User: What surface does the binder cover on this target, a type 1 fimbrial protein from Pantoea?

Target: MPALKFTASLLALSLFSTAVLADEAHVCRSASLPQSSSAATLSDNTQFTCSSDISGTVPVLSKAGWKVTHVLEQSDMSALSSMKSGKMPPNPEDLTKTYWMIIIQK

Starting binder: MRRRVLRYLREALRRQREIRRAVRRAVQEVYRFRRRGKDGESLDEFIRFAQKLERRFDAQERELERALRRS

Modelled complex:
Amino acid sequence: MPALKFTASLLALSLFSTAVLADEAHVCRSASLPQSSSAATLSDNTQFTCSSDISGTVPVLSKAGWKVTHVLEQSDMSALSSMKSGKMPPNPEDLTKTYWMIIIQK
Amino acid sequence: MRRRVLRYLREALRRQREIRRAVRRAVQEVYRFRRRGKDGESLDEFIRFAQKLERRFDAQERELERALRRS
């Protein structure tokens, strides 16, 4: 423990610097599309919306300095919420809708 | 990882689990009506669809859990 104080101090400084300069992070989503759509496949053309000021494709976001830390396919819960009343939605293909969620960090 | 992202992921996981329960309740309601007419064929299609949803939910929940563990 005593000899580790110097390294712990350096780690604490590094952690404090990271916390003070804490990376900006956003959750971004693509359009919700049914599985039958060819546009539902994740690609470099997939458009993401992260905030009112931040949007684009992965290459565009990367060029702006964003790092993509996670990629998740998610179900569109708005279509699924209709099943809470015990009714099938009028268009069952709405139940197949998914979107891509990415987490970006700078 | 940012705390806002972690909160979003935890809430997303909670919502997905709640929707899974709602889907199961909706399936049970459909079974109550299955005794009407030609329900065997459409019921089989609904069951297969519900099983696909459950598998997708399982995969998505595992991804959310992995993302939370990285924190």

Advisor: It covers a stretch of strands with neighbouring loops and short helices. All structures and outcomes here are computed estimates, with nothing measured.

User: The first trial swaps the binder's p.Arg70Lys, in helix 2. What happens?

Advisor: The starting baseline has no reliable pose, so its contacts are unknown. The swap, which keeps the positive charge, is predicted to be tolerated, but the pose remains uncertain and the baseline stays.

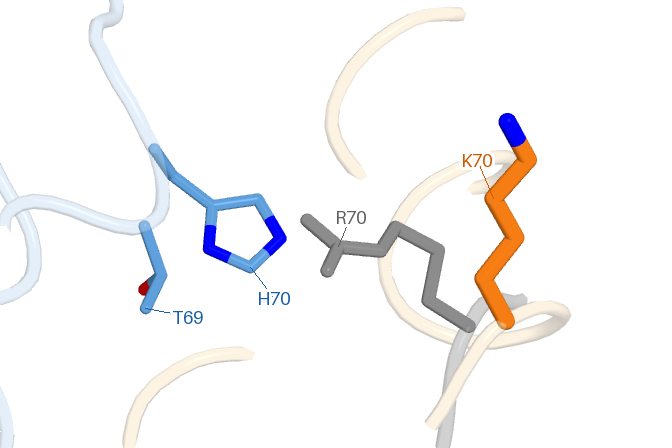
p.Arg70Lys near target Thr69 and His70, with the old side chain gray, the new orange and target residues blue. Dashes in these pictures mark polar contacts in a single prediction; only those that persist from model to model count as bonds in the text.

User: And p.Leu9Phe, in helix 1?

Advisor: It underperforms in silico. Neither version docks convincingly, so contacts cannot explain why.

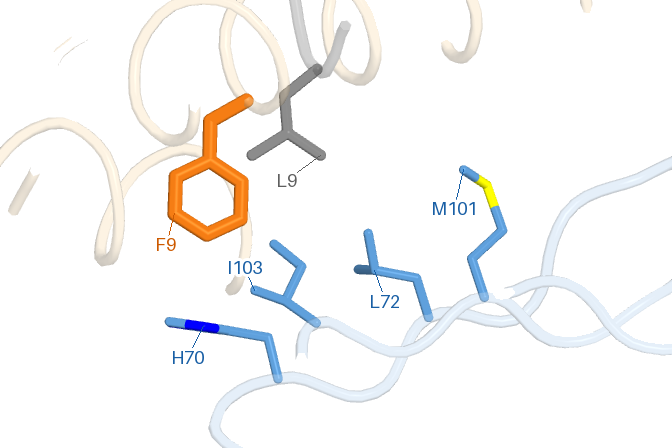
p.Leu9Phe with target His70, Leu72, Met101 and Ile103.

User: What about p.Gln16Leu/p.Gln60Leu, one in each helix?

Advisor: Trading both amides for hydrophobic groups is predicted to be damaging, again without a trustworthy pose.

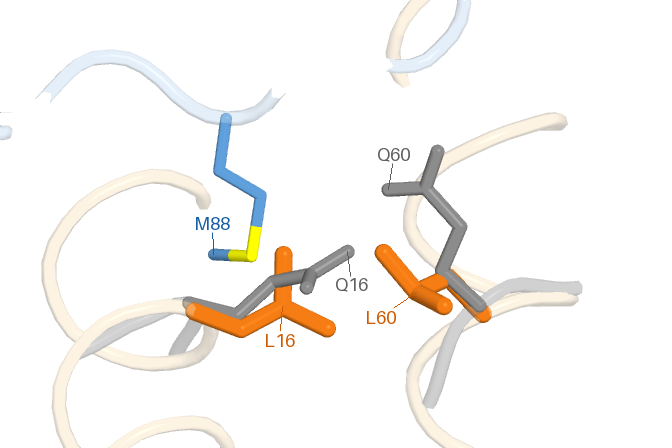
p.Gln16Leu/p.Gln60Leu with target Met88, the old binder overlaid on the new pose.

User: And p.Gln16Pro/p.Glu29Gln, both in helix 1?

Advisor: The pair underperforms in silico, with placement still uncertain. Proline may disrupt the helix, but its effect is not isolated.

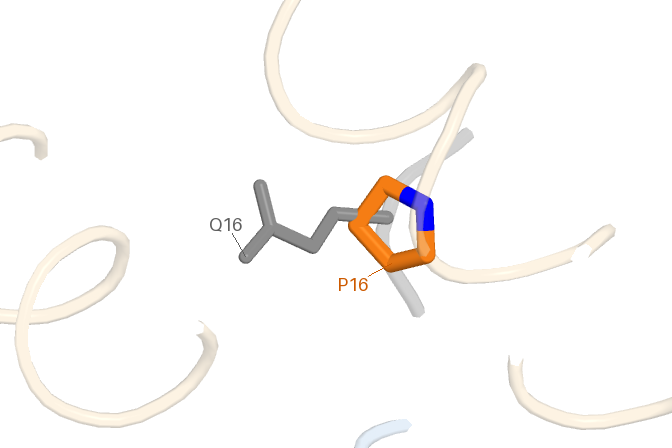
p.Gln16Pro, the old binder overlaid on the new pose, with no target residue nearby.

User: How does p.Val5Asp/p.Gln16Leu/p.Arg56Met/p.Leu64Lys fare across the two helices?

Advisor: The set is predicted to be damaging. No dependable pose emerges to show why.

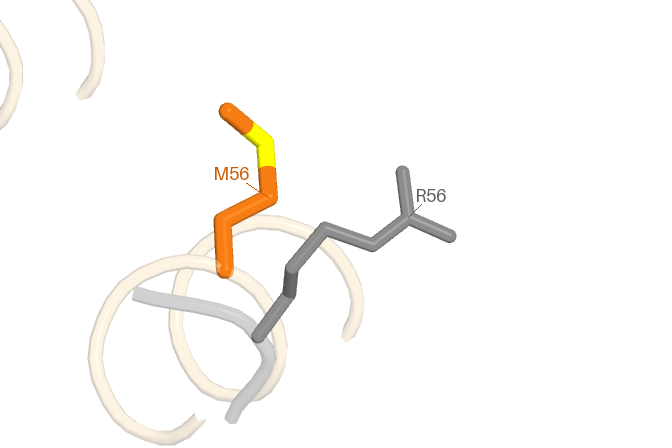
p.Arg56Met, the old binder overlaid on the new pose, with no target residue nearby.

User: What about p.Arg2Asn/p.Leu53Met, in the opening loop and helix 2?

Advisor: This outperforms the start in silico and becomes the baseline. A credible pose appears, with Asn2 hydrogen-bonding to the backbone of target Asp23 and Met53 resting against target Met77. Either swap could be responsible.

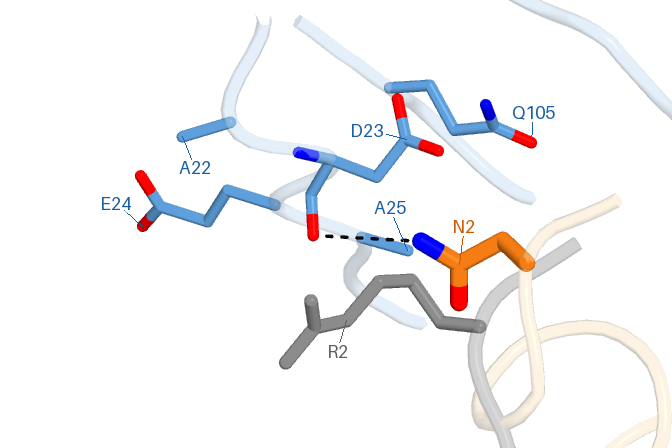
p.Arg2Asn with target Ala22, Asp23, Glu24, Ala25 and Gln105.

User: Binder Gln60 hydrogen-bonds to target Ser75. What does p.Gln60Tyr do?

Advisor: It is predicted to be damaging, and the pose becomes unreliable. A rigid ring probably fits poorly where a slender polar side chain reaches the strand.

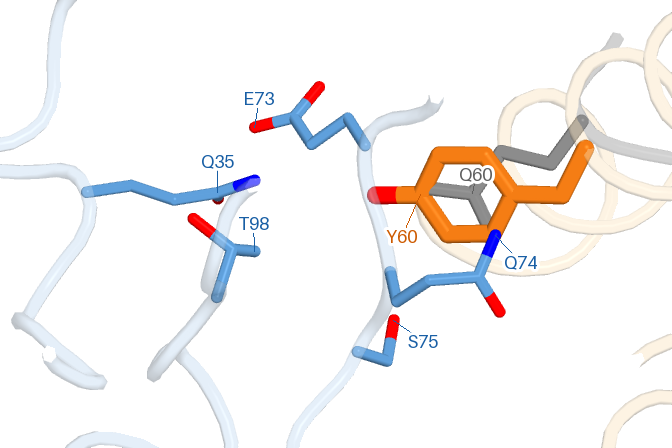
p.Gln60Tyr with target Glu73, Gln74 and Ser75.

User: In helix 1, Phe33 lies against target Gly86, Lys87 and Met88. What about p.Phe33Leu?

Advisor: It outperforms the baseline in silico by a wide margin and is carried forward. Leu33 keeps Gly86 and Met88, and binder Leu43 gains target Pro89, although contacts with target Glu73, Ser85 and Pro92 drop away. The smaller side chain may let this loop settle better against the binder.

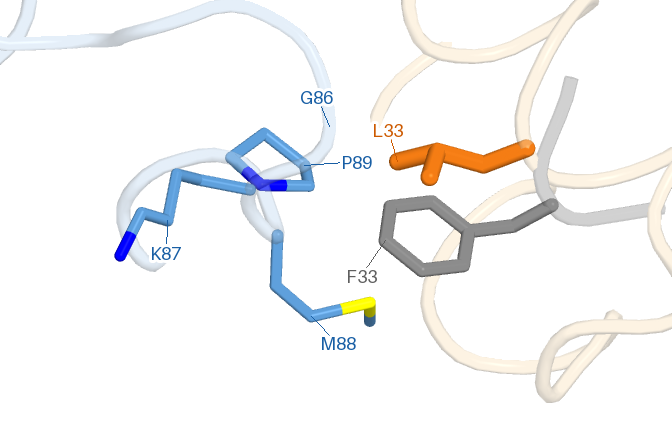
p.Phe33Leu with target Gly86, Lys87, Met88 and Pro89.

User: Nearby, Val30 touches target Pro89. How does p.Val30Tyr fare?

Advisor: It is predicted to be severely damaging. Tyr30 meets target Met88 instead, and the pose shifts, with binder Tyr8 leaving target His26 and Ile103 for Met101. The ring seems too large for valine's place.

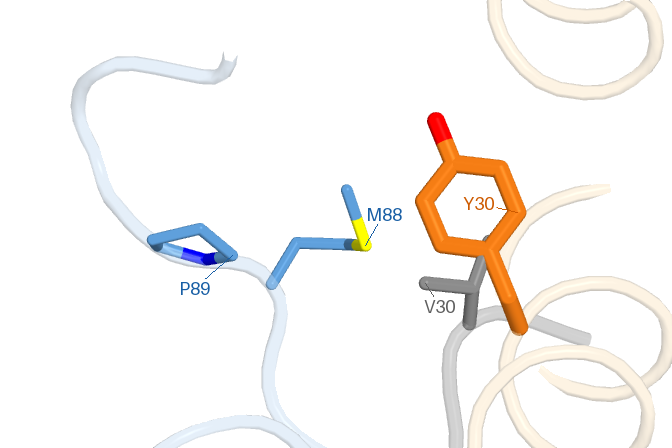
p.Val30Tyr with target Met88 and Pro89.

User: Arg70 has no lasting target contact. What about p.Arg70Glu?

Advisor: The charge reversal is predicted to be tolerated, leaving the baseline unchanged. Glu70 also stays clear of the target, which probably explains why.

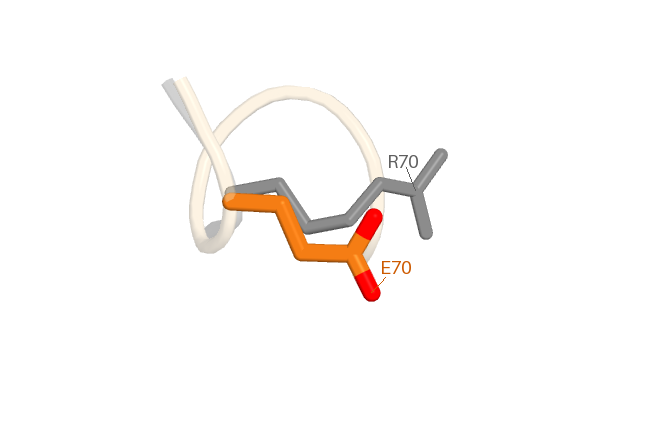
p.Arg70Glu, with no target residue nearby.

User: Ile19, in helix 1, touches target Met77, and Gln60 bonds to target Ser75. What about p.Ile19Gln/p.Gln60Glu?

Advisor: The pair ties the baseline in silico and is not kept. Gln19 still touches Met77 and hydrogen-bonds to its backbone and that of Ser75, while Glu60 bonds to Ser75. Losses elsewhere, including binder Tyr8's contacts with target His26 and Ile103, may offset these gains.

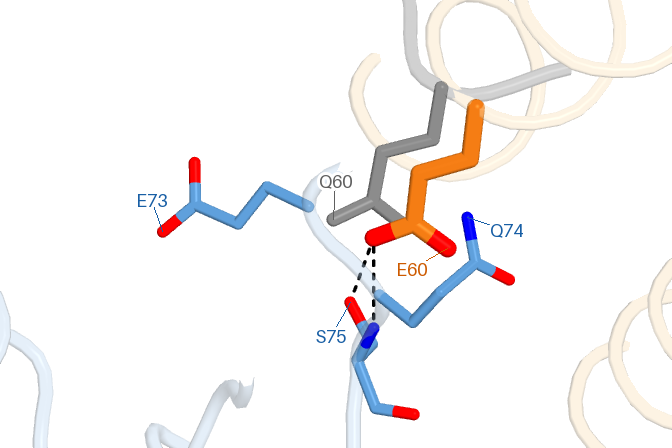
p.Gln60Glu with target Glu73, Gln74 and Ser75.

User: And p.Ile19Gln/p.Gln28Ala/p.Leu43Ile/p.Ala67Ile? Ile19 touches target Met77, and Gln28 has no steady partner. In helix 2, Leu43 meets target Met88 and Pro89, and Ala67 grazes target His70.

Advisor: The set is predicted to be advantageous and becomes the baseline. Gln19 hydrogen-bonds to the target backbone at Met77 and Ser78, Ala28 stays free, and Ile43 keeps only Met88. Ile67 covers target His70 and Leu72, while binder Val5 settles onto target Ala25 through Val27. Added packing on the strands may help, but no swap can be credited alone.

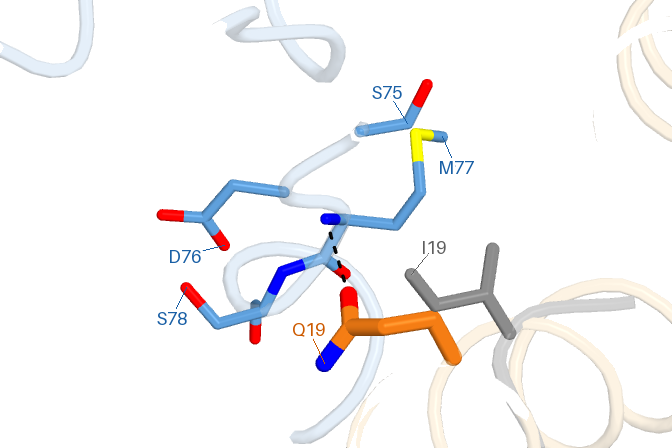
p.Ile19Gln with target Ser75, Asp76, Met77 and Ser78.

User: Gln16 only brushes target Gln74. What does p.Gln16Leu do alone?

Advisor: It is predicted to be tolerated, without displacing the baseline. Leu16 finds no steady partner, suggesting that this position contributes little in this pose.

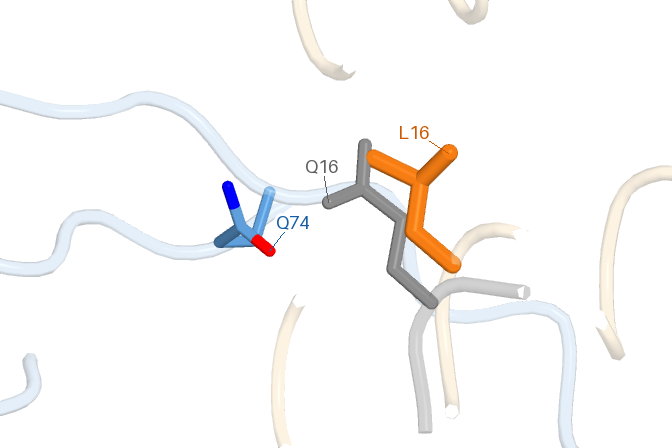
p.Gln16Leu with target Gln74.

User: What about p.Ser42Ala/p.Ile43Lys/p.Lys52Ser/p.Glu63Lys, all in helix 2? Ser42 grazes target Met88, Ile43 rests on it, Lys52 forms a salt bridge with target Glu93, and Glu63 touches target Leu72.

Advisor: In silico it comes out about level, so the baseline stands. Ala42 and Lys43 keep similar contacts, Ser52 loses the bridge, and Lys63 retains Leu72 while bonding to the backbone of target Val71. Lysine's long carbon chain can probably supply the packing, and the bridge looks dispensable in this combination.

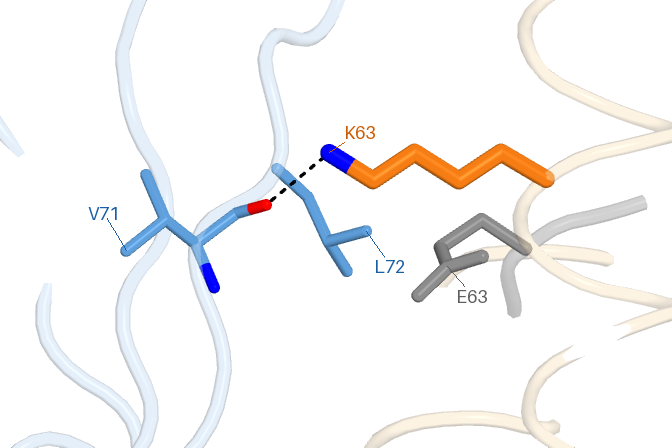
p.Glu63Lys with target Val71 and Leu72.

User: And p.Gln19Arg/p.Ala26Leu/p.Ser42Thr/p.Lys52Asn? Gln19 bonds to the backbone of target Met77 and Ser78, Ala26 in helix 1 skims target Leu80 and Met83, Ser42 grazes target Met88, and Lys52 pairs with target Glu93.

Advisor: This underperforms badly in silico, leaving no reliable pose. Arginine may fit poorly where Gln19 meets the backbone, but the other swaps could share the blame.

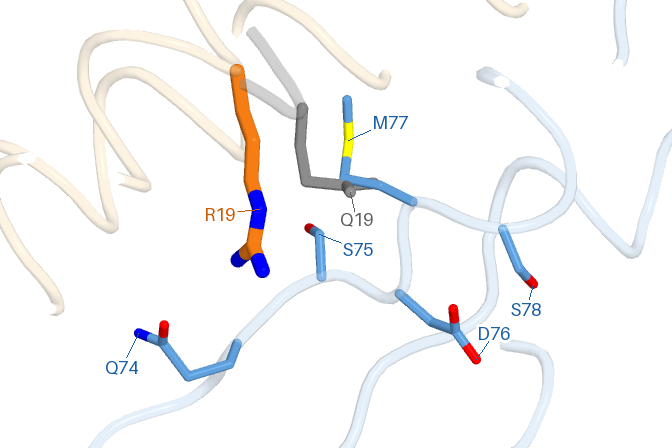
p.Gln19Arg with target Gln74, Ser75, Asp76, Met77 and Ser78.

User: What about p.Ala26Lys alone, where alanine skims target Leu80 and Met83?

Advisor: It is predicted to be tolerated and is not kept. Lys26 lies along Met83 and hydrogen-bonds to its backbone, but binder Tyr8 loses target Arg29 and binder Glu29 loses target Gly86. Gains and losses may cancel.

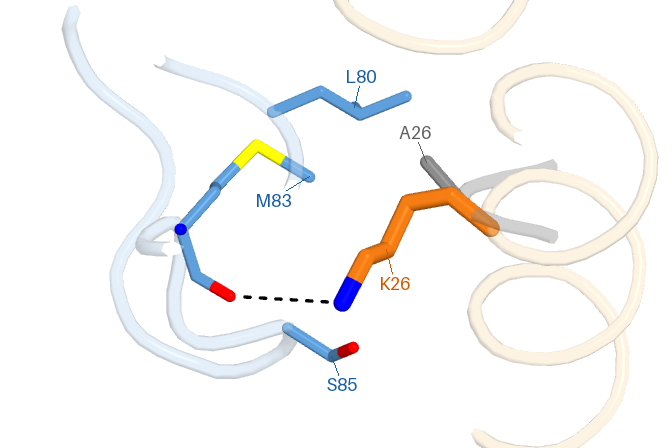
p.Ala26Lys with target Leu80, Met83 and Ser85.

User: Which design is best overall?

Advisor: The one carrying p.Arg2Asn/p.Ile19Gln/p.Gln28Ala/p.Phe33Leu/p.Leu43Ile/p.Leu53Met/p.Ala67Ile. It far outperforms the start in silico and has a confidently predicted interface.

Final binder: MNRRVLRYLREALRRQREQRRAVRRAVAEVYRLRRRGKDGESIDEFIRFAQKMERRFDAQERELERILRRS

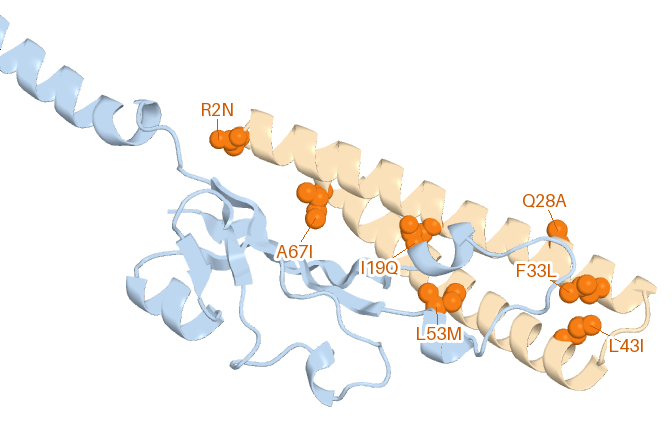
The final complex, target pale blue and binder pale orange, with side chains that differ from the start as orange spheres.

User: What does this target want from a binder?

Advisor: The predictions favor hydrophobic cover on three patches. On the strands, binder Val5, Tyr8, Leu9 and Ala12 cover target Val27, Met101 and Ile103, while binder Leu64 and Ile67 cover target Leu72. Binder Val23, Phe49, Met53 and Phe57 surround target Met77. Binder Val30, Leu33, Ile43 and Phe46 hold the target loop around Met88 and Pro89, where modest aliphatic side chains at 30 and 33 have the clearest support.

Between these patches, the models favor slender polar groups: binder Gln19 reaching the target backbone at Met77 and Ser78, and Gln60 bonding to target Glu73 and Ser75, with binder Arg56 also pairing with Glu73. Binder positions 16, 26 and 70 accept the single swaps tried in this pose. The main thing to avoid is aromatic bulk at binder positions 30, 33 and 60.